Mutating a minibinder against a putative phosphoglycerate mutase

The target is a putative phosphoglycerate mutase from Bacteroidales.

Target sequence: MMELILSRHGETLENQQHILQGQLPGTLSPLGIAQAERLAEMLQEETIDNIVSSDLARSYNTAVAVARKHGLTPHPTPLLREMDWGIYTGKRLDDVDWTNLPPSVESLDALFQRAIDFIAYLKKNFSGQRVVAIGHGAFNRAIIAYLNGKKAIDMIDLPIMENTSCLRFTLVDDNQTV

Starting binder sequence: MEEDLSDEEIAIKALIELLELVKEGKKNSPEIIELLEKAKKAIKKNAQKFFWGYIVLEDELER

Predicted starting complex, target first:
Amino acid sequence: MMELILSRHGETLENQQHILQGQLPGTLSPLGIAQAERLAEMLQEETIDNIVSSDLARSYNTAVAVARKHGLTPHPTPLLREMDWGIYTGKRLDDVDWTNLPPSVESLDALFQRAIDFIAYLKKNFSGQRVVAIGHGAFNRAIIAYLNGKKAIDMIDLPIMENTSCLRFTLVDDNQTV
Amino acid sequence: MEEDLSDEEIAIKALIELLELVKEGKKNSPEIIELLEKAKKAIKKNAQKFFWGYIVLEDELER
């Protein structure tokens, strides 16, 4: 078994500009930095064995704030990345044809499978540990849906995680017998 | 007034209206809540290709 504390990166300048960041690095805003420091304060009294982030700067830099309080270095992984917006990456909302998203945009099913793969990665590498994971808005919905035994489309029914909020899960080992 | 819109037409219309509210800087109004629920229902029923438009606009209107 392992314990997962799932959080979302702090606000970015690109959020303020209505830019589809997708798999761009992103820059924490002054509010985003404060959010990351507040998250670090909220978690400082917990025993945290490891911290995982995506390899995107907005996630990693949020994770660093928490890691400093625990004497840890975050483990970045591309498995925790935000949805890939394909050719729309870096566009403003006004520049996107919402009536016809191209195939280069990561599909709902591909995102959901990546959440399954991310949970498998956690179970493989951090069994028996309490781990903080700093993810992203859309990808965290896929994680939550998977862990709640829901279908990919059911992500739409889940609440949006606020930046640096936390949800907690206990993950059981695969193929474990008594 | 078009009363028998397809699920895709319902979703597109709601998303276009939501985008205009984002551009106006509006947040957390009853109009936003109603449009989000309308879009969500249509998308789950038979307009799943608009899932990402919903998620992005929801995030902008609650941020």
């Amino acid at each position: 078994m392992m314990e997962l504390i799932l959080s979302r990166h702090g606000e970015t300048l690109e959020n303020q500009q209505h830019i589809l960041q997708g798999q761009l690095p992103g820059t924490l805003s002054p509010l985003g930095i404060a959010q990351a420091e507040r998250l670090a304060e909220m978690l400082q009294e917990e025993t945290i064995d490891n911290i995982v982030s995506s390899d995107l700067a907005r996630s990693y830099n949020t994770a660093v704030a928490v890691a400093r309080k625990h004497g840890l270095t975050p483990h970045p992984t591309p498995l925790l990345r935000e949805m890939d917006w394909g050719i729309y990456t870096g566009k403003r909302l006004d520049d996107v044809d919402w009536t016809n998203l191209p195939p280069s945009v990561e599909s709902l099913d591909a995102l959901f499978q990546r959440a399954i793969d991310f949970i498998a990665y956690l179970k493989k590498n951090f069994s028996g540990q309490r781990v903080v994971a700093i993810g992203h808005g859309a990808f965290n919905r896929a994680i939550i849906a998977y862990l709640n035994g829901k279908k990919a489309i059911d992500m739409i029914d889940l609440p949006i995680m606020e930046n640096t909020s936390c949800l907690r899960f206990t993950l059981v080992d695969d193929n474990q017998t008594v | 007034m078009e009363e028998d819109l397809s699920d895709e037409e319902i979703a597109i219309k709601a998303l276009i209206e939501l985008l205009e509210l984002v551009k106006e800087g509006k947040k957390n109004s009853p109009e936003i809540i109603e449009l989000l629920e309308k879009a969500k229902k249509a998308i789950k029923k038979n307009a799943q290709k608009f899932f990402w438009g919903y998620i992005v606009l929801e995030d902008e209107l609650e941020r």

All structures and binding changes here are computed predictions, not experimental observations.

What effect does F51G have on the binder's affinity for the target? Predicted affinity falls sharply, and the starting sequence remains the working design. Phe51, in the binder's third helix, rests against the target's Leu108, Ile153, Met155 and Ile156. The glycine variant cannot be placed reliably, but removing the whole side chain probably leaves this hydrophobic patch uncovered, and glycine may also loosen the helix.

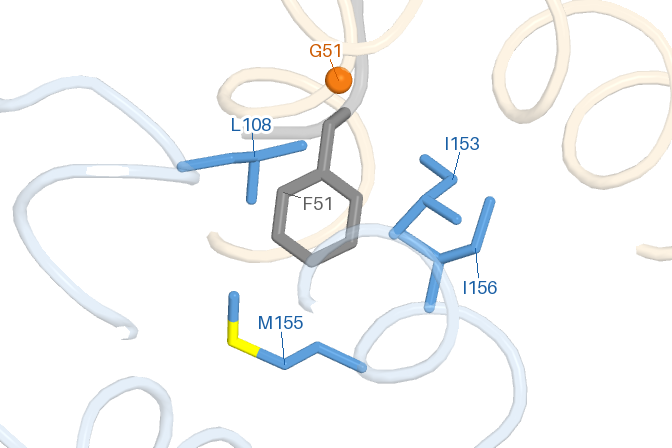
F51G, with the old side chain in gray, the new residue in orange and target Leu108, Ile153, Met155 and Ile156 in blue. In every panel, a dashed line is a polar contact in that particular model; a bond that most other predictions lack is treated as absent in the text.

Does the L57F variant gain or lose affinity compared with the working design? It is predicted to lose a great deal and is dropped. Binder Leu57, in helix 3, makes no consistent contact with the target, and the variant has no dependable bound structure, so the contacts do not explain the loss.

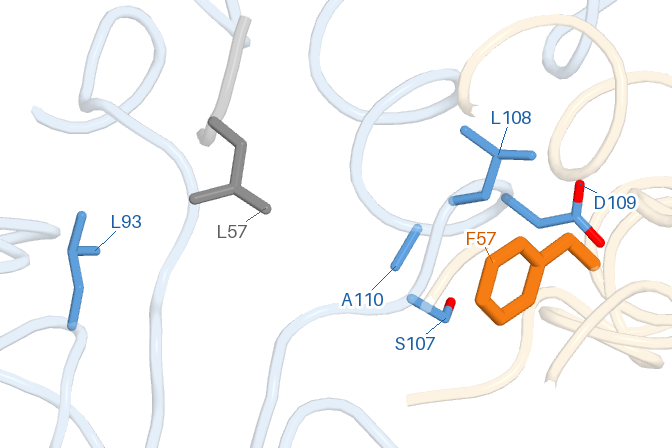
L57F laid onto the earlier design's pose, with target Leu93, Ser107, Leu108, Asp109 and Ala110.

True or false: does G53S+E58R weaken binding? False: predicted binding strengthens, and this becomes the working design. In binder helix 3, Gly53 only grazes target Trp98, whereas serine sits against it and hydrogen-bonds to its backbone. Binder Glu58 has a salt bridge with target Arg141; arginine brings a like charge near that residue but hydrogen-bonds to the target backbone at Ile156 and Leu158.

Elsewhere, binder Lys40 gains a salt bridge to target Asp157 and binder Arg63 a hydrogen bond to target His18, while binder Lys44 loses its bridge to target Asp154. The new bonds plausibly outweigh the repulsion, though neither mutation can be credited alone.

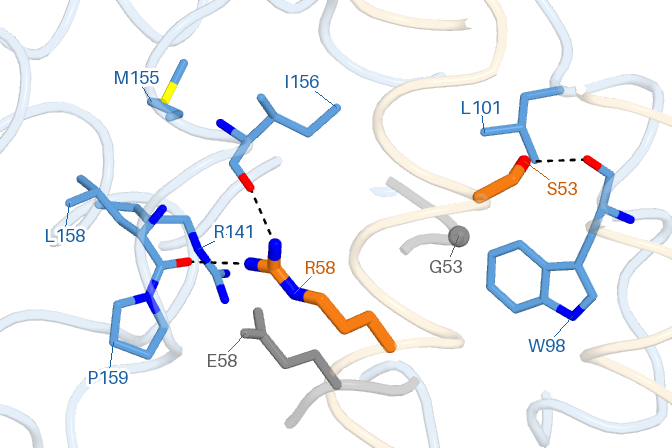
G53S+E58R, with target Trp98, Arg141, Ile156 and Leu158.

How does K40L+S53R+V56I affect the thermodynamic favorability of binding? Computed favorability drops steeply, so the working design stands. Lys40, in binder helix 2, touches target Ile156 and pairs with Asp157. Binder Ser53 bonds to target Trp98, and binder Val56 nestles among target Trp85, Leu93 and Trp98. No trustworthy complex emerges for the variant. Leucine cannot keep the salt bridge, and the other two replacements may crowd the tryptophans.

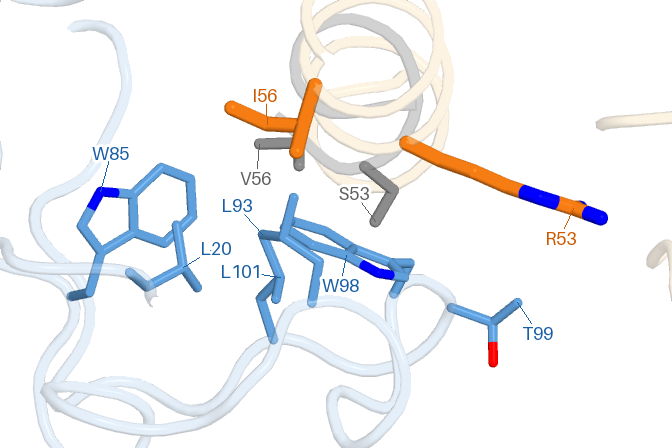
S53R and V56I, with target Trp85, Leu93 and Trp98.

What does R58N+D59S+R63Y do to affinity? Modelled affinity decreases, and the mutations are discarded. Binder Asn58 loses the backbone bonds that arginine makes. Binder Ser59 still touches target Ile160 but lacks the aspartate's salt bridge to Arg141. At the binder's tail, Arg63 hydrogen-bonds to target His18 and the Asn15 backbone, while tyrosine finds no lasting partner. These combined polar losses probably account for the decline.

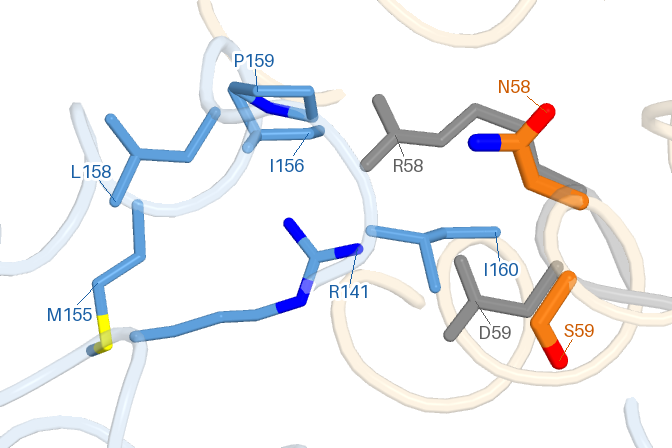
R58N and D59S, with target Arg141, Ile156, Leu158 and Ile160.

Is affinity gained or lost with F50L? Neither: predicted affinity is about the same, and the working design keeps Phe50. Both side chains lie against target Thr99 from helix 3, suggesting that this contact does not need an aromatic ring.

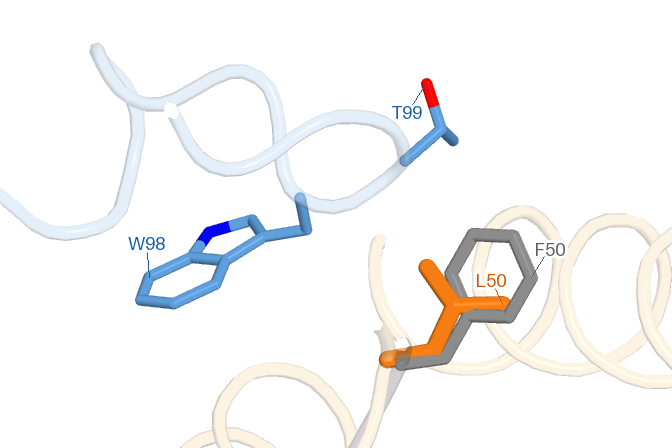
F50L, with target Trp98 and Thr99.

Is it true that I55W+L57S makes a weaker binder? True: it is predicted to be much weaker and is set aside. In binder helix 3, Ile55 leans on target Arg141 and Ile156, while Leu57 now brushes target Trp98. The variant's placement is uncertain. Tryptophan may be too bulky, or serine may support the helix less well than leucine, but this round cannot separate the two.

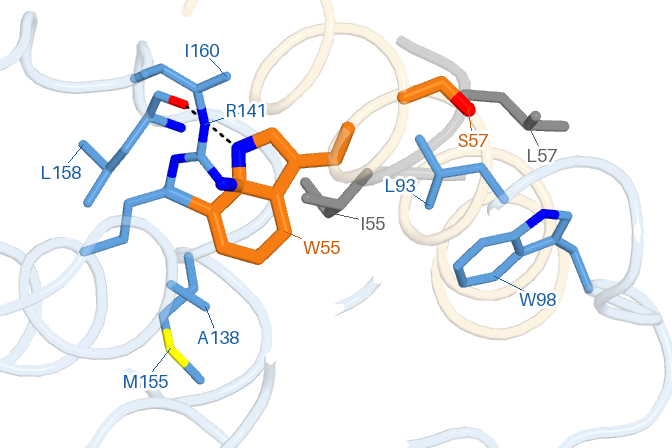
I55W+L57S, with target Trp98, Arg141, Met155 and Leu158.

How does the favorability of binding respond to V56M+R63Y? It goes down in the prediction, leaving the working design unchanged. Binder Met56 keeps valine's contacts with target Trp85 and Trp98 but loses Leu93. Binder Tyr63 settles against target Ile160, giving up arginine's hydrogen bonds to Asn15 and His18. The new nonpolar contact apparently does not repay these losses.

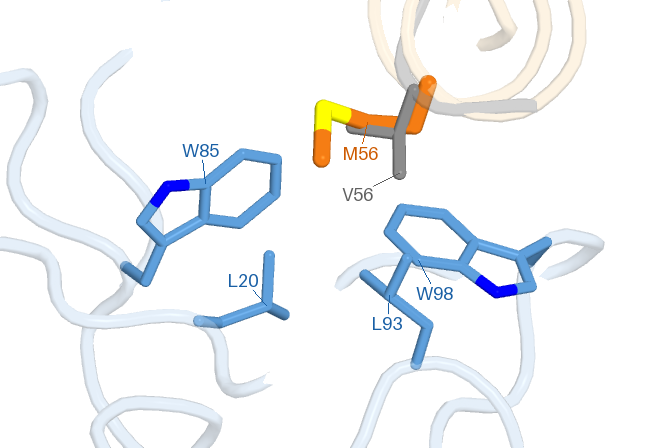
V56M, with target Leu20, Trp85, Leu93 and Trp98.

What is the effect of I43E on affinity? Predicted affinity decreases, so the binder keeps Ile43. Either side chain reaches from helix 2 to target Ile156. The likely cost is chemical: a carboxylate is a poor partner for a hydrocarbon side chain, particularly when the next target residue, Asp157, is also negative.

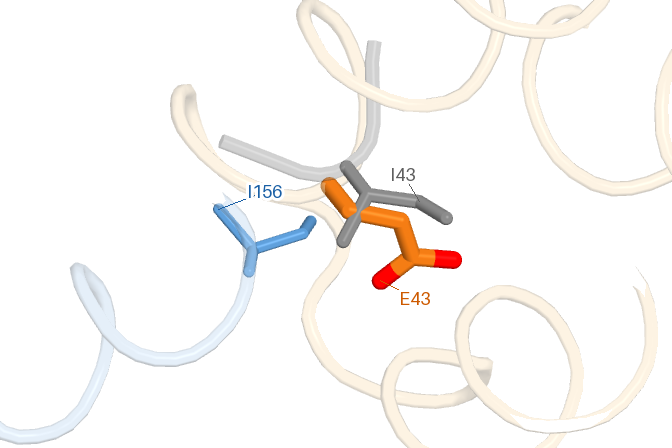
I43E, with target Ile156.

Does Q48M+S53V gain or lose affinity relative to the working design? It is computed to lose affinity and is not kept. Binder Met48, in helix 3, touches target Ile153 as glutamine does. Binder Val53 still meets target Trp98 but has no hydroxyl to bond with its backbone. That missing bond is a plausible cause, although Q48M may contribute.

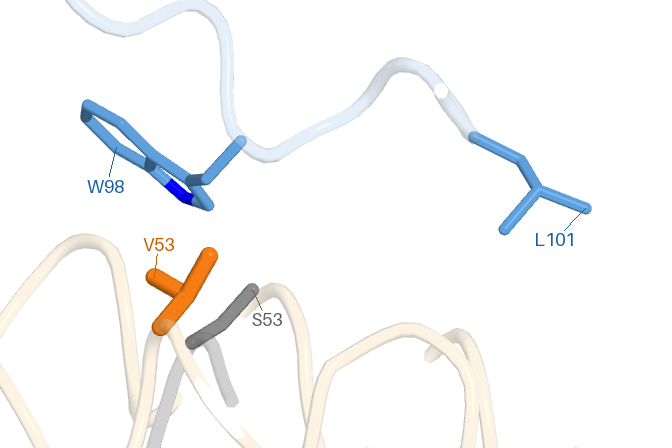
S53V, with target Trp98 and Leu101.

True or false: is binding weaker with K44Y+W52G+D59Q? True, according to the prediction, and the working design stays. In binder helix 2, Tyr44 touches target Ile153, replacing lysine's contact with Ile156 and salt bridge to Asp157. In binder helix 3, Trp52 fits among target Met83, Leu108, Leu111 and Ala138, whereas glycine only skims Met83 and Trp85. Binder Gln59 retains target Ile160 but loses the bridge to Arg141.

Binder Phe51 also loses touch with target Ile153, and binder Arg63 its bond to target His18. An emptied pocket and lost charge pairs could both matter.

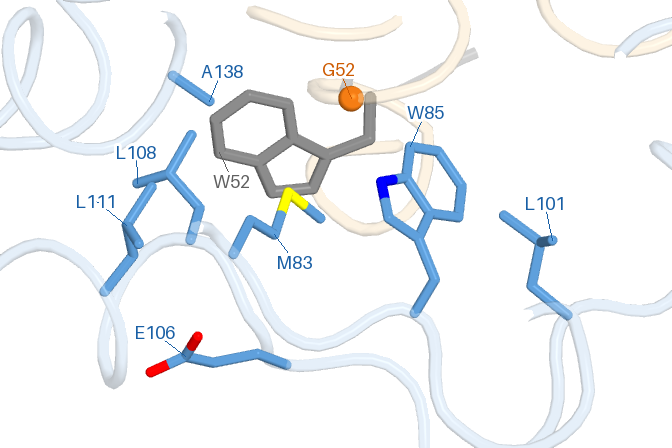
W52G, with target Met83, Trp85, Leu108, Leu111 and Ala138.

What happens to the thermodynamic favorability of binding with K40L+W52F+D59Y? It is predicted to fall a long way, and the variant is dropped. With no reliable complex, its contacts are unknown. The mutations shrink the ring at binder position 52 and remove the charges that pair with target Asp157 and Arg141, and this round alone cannot apportion the loss.

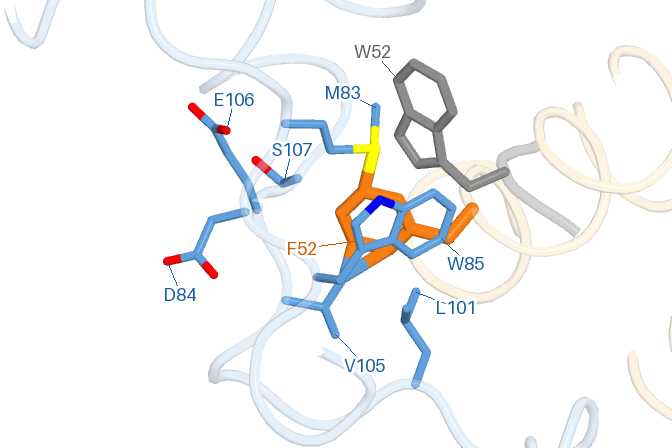
W52F, with target Met83, Trp85, Leu101 and Ser107.

What effect does W52F have by itself? Predicted affinity increases, and the mutation joins the working design. Binder Phe52 keeps target Met83, Leu108 and Leu111 and exchanges Ala138 for Ser107. The smaller ring may fit this pocket better, even though binder Ile55 loses contact with target Ile156 and binder Val56 with target Leu93. The previous round's loss therefore seems to involve K40L, D59Y or both.

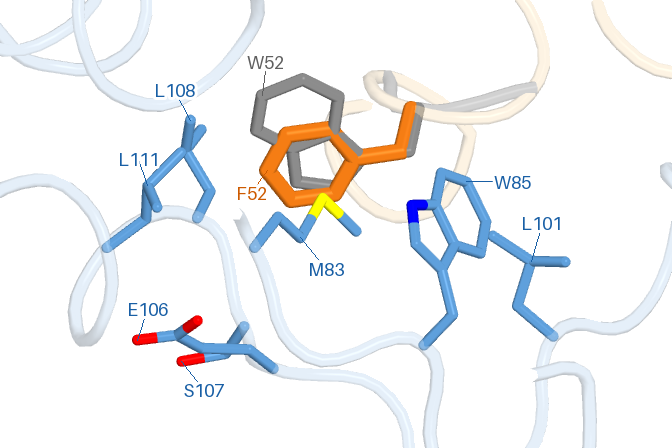
W52F, with target Met83, Ser107, Leu108 and Leu111.

Does the L15M+F51V+I55L variant gain or lose affinity? It gains predicted affinity and becomes the working design. In binder helix 1, Met15 rests on target Trp98, which leucine hardly reaches. Binder Val51 holds target Leu108 and Ile156 but gives up Ile153 and Met155, while binder Leu55 adds target Met155 and Ile156 to its Arg141 contact.

Binder Ile12 and Ile16 also pick up target Thr99, and binder Val56 regains target Leu93. Leucine may cover surface that the smaller valine vacates, but the gain belongs to the three mutations together.

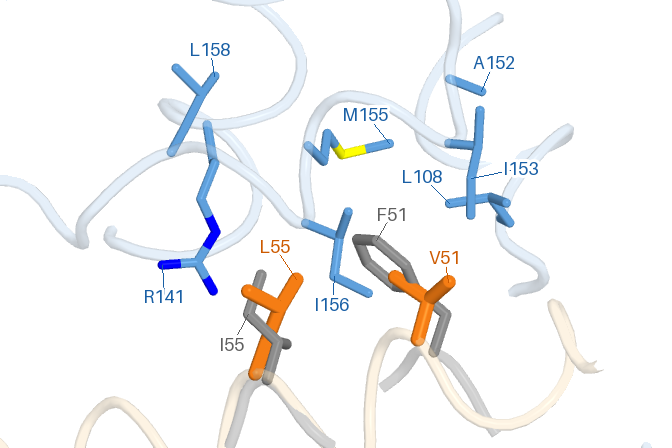
F51V and I55L, with target Leu108, Arg141, Ile153, Met155 and Ile156.

Is it true that Y54F weakens binding? False: modelled binding barely shifts, and the binder keeps Tyr54. Both rings meet target Ile156 from helix 3, so the hydroxyl appears to add little.

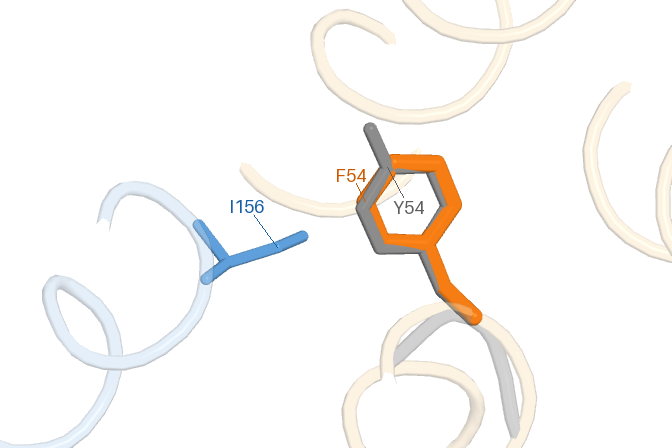
Y54F, with target Ile156.

Which design is best overall? It carries L15M+F51V+W52F+G53S+I55L+E58R and is predicted to bind far better than the start, with a confidently modelled interface.

Final binder sequence: MEEDLSDEEIAIKAMIELLELVKEGKKNSPEIIELLEKAKKAIKKNAQKFVFSYLVLRDELER

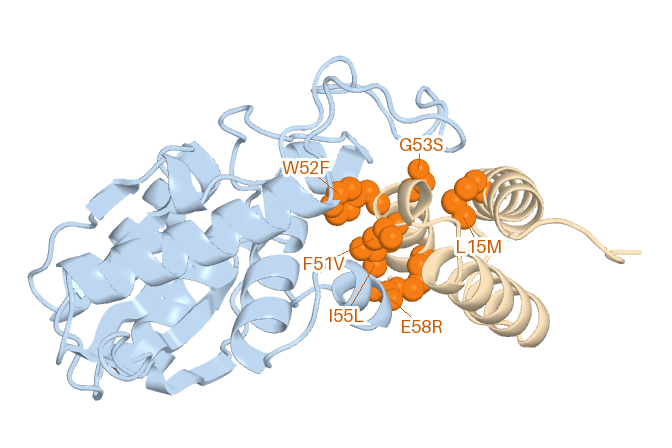
The final complex, with the target in pale blue, the binder in pale orange and side chains that differ from the start as orange spheres.

What does this target want from a binder? The predictions favor an interface carried by helix 3, with fitted hydrophobic side chains. Binder Phe52 sits among target Met83, Leu108 and Leu111, where it does better than tryptophan. Binder Ile43, Val51, Tyr54 and Leu55 surround target Ile156, and binder Met15 and Val56 meet target Trp98. Leucine is tolerated at binder position 50, and phenylalanine at 54.

Around that core, the favored designs use binder Ser53 and Arg58 to hydrogen-bond to the target backbone, and binder Arg63 to reach target His18. Binder Lys40 and Lys44 pair with target Asp157, and binder Asp59 with target Arg141.

In the binder, the predictions argue against glycine at 51, phenylalanine at 57 and glutamate at 43. Less certainly, because the mutations come in groups, they disfavor glycine at 52, arginine or valine at 53, tryptophan at 55, larger residues at 56, and removing the side chains that supply those salt bridges and hydrogen bonds.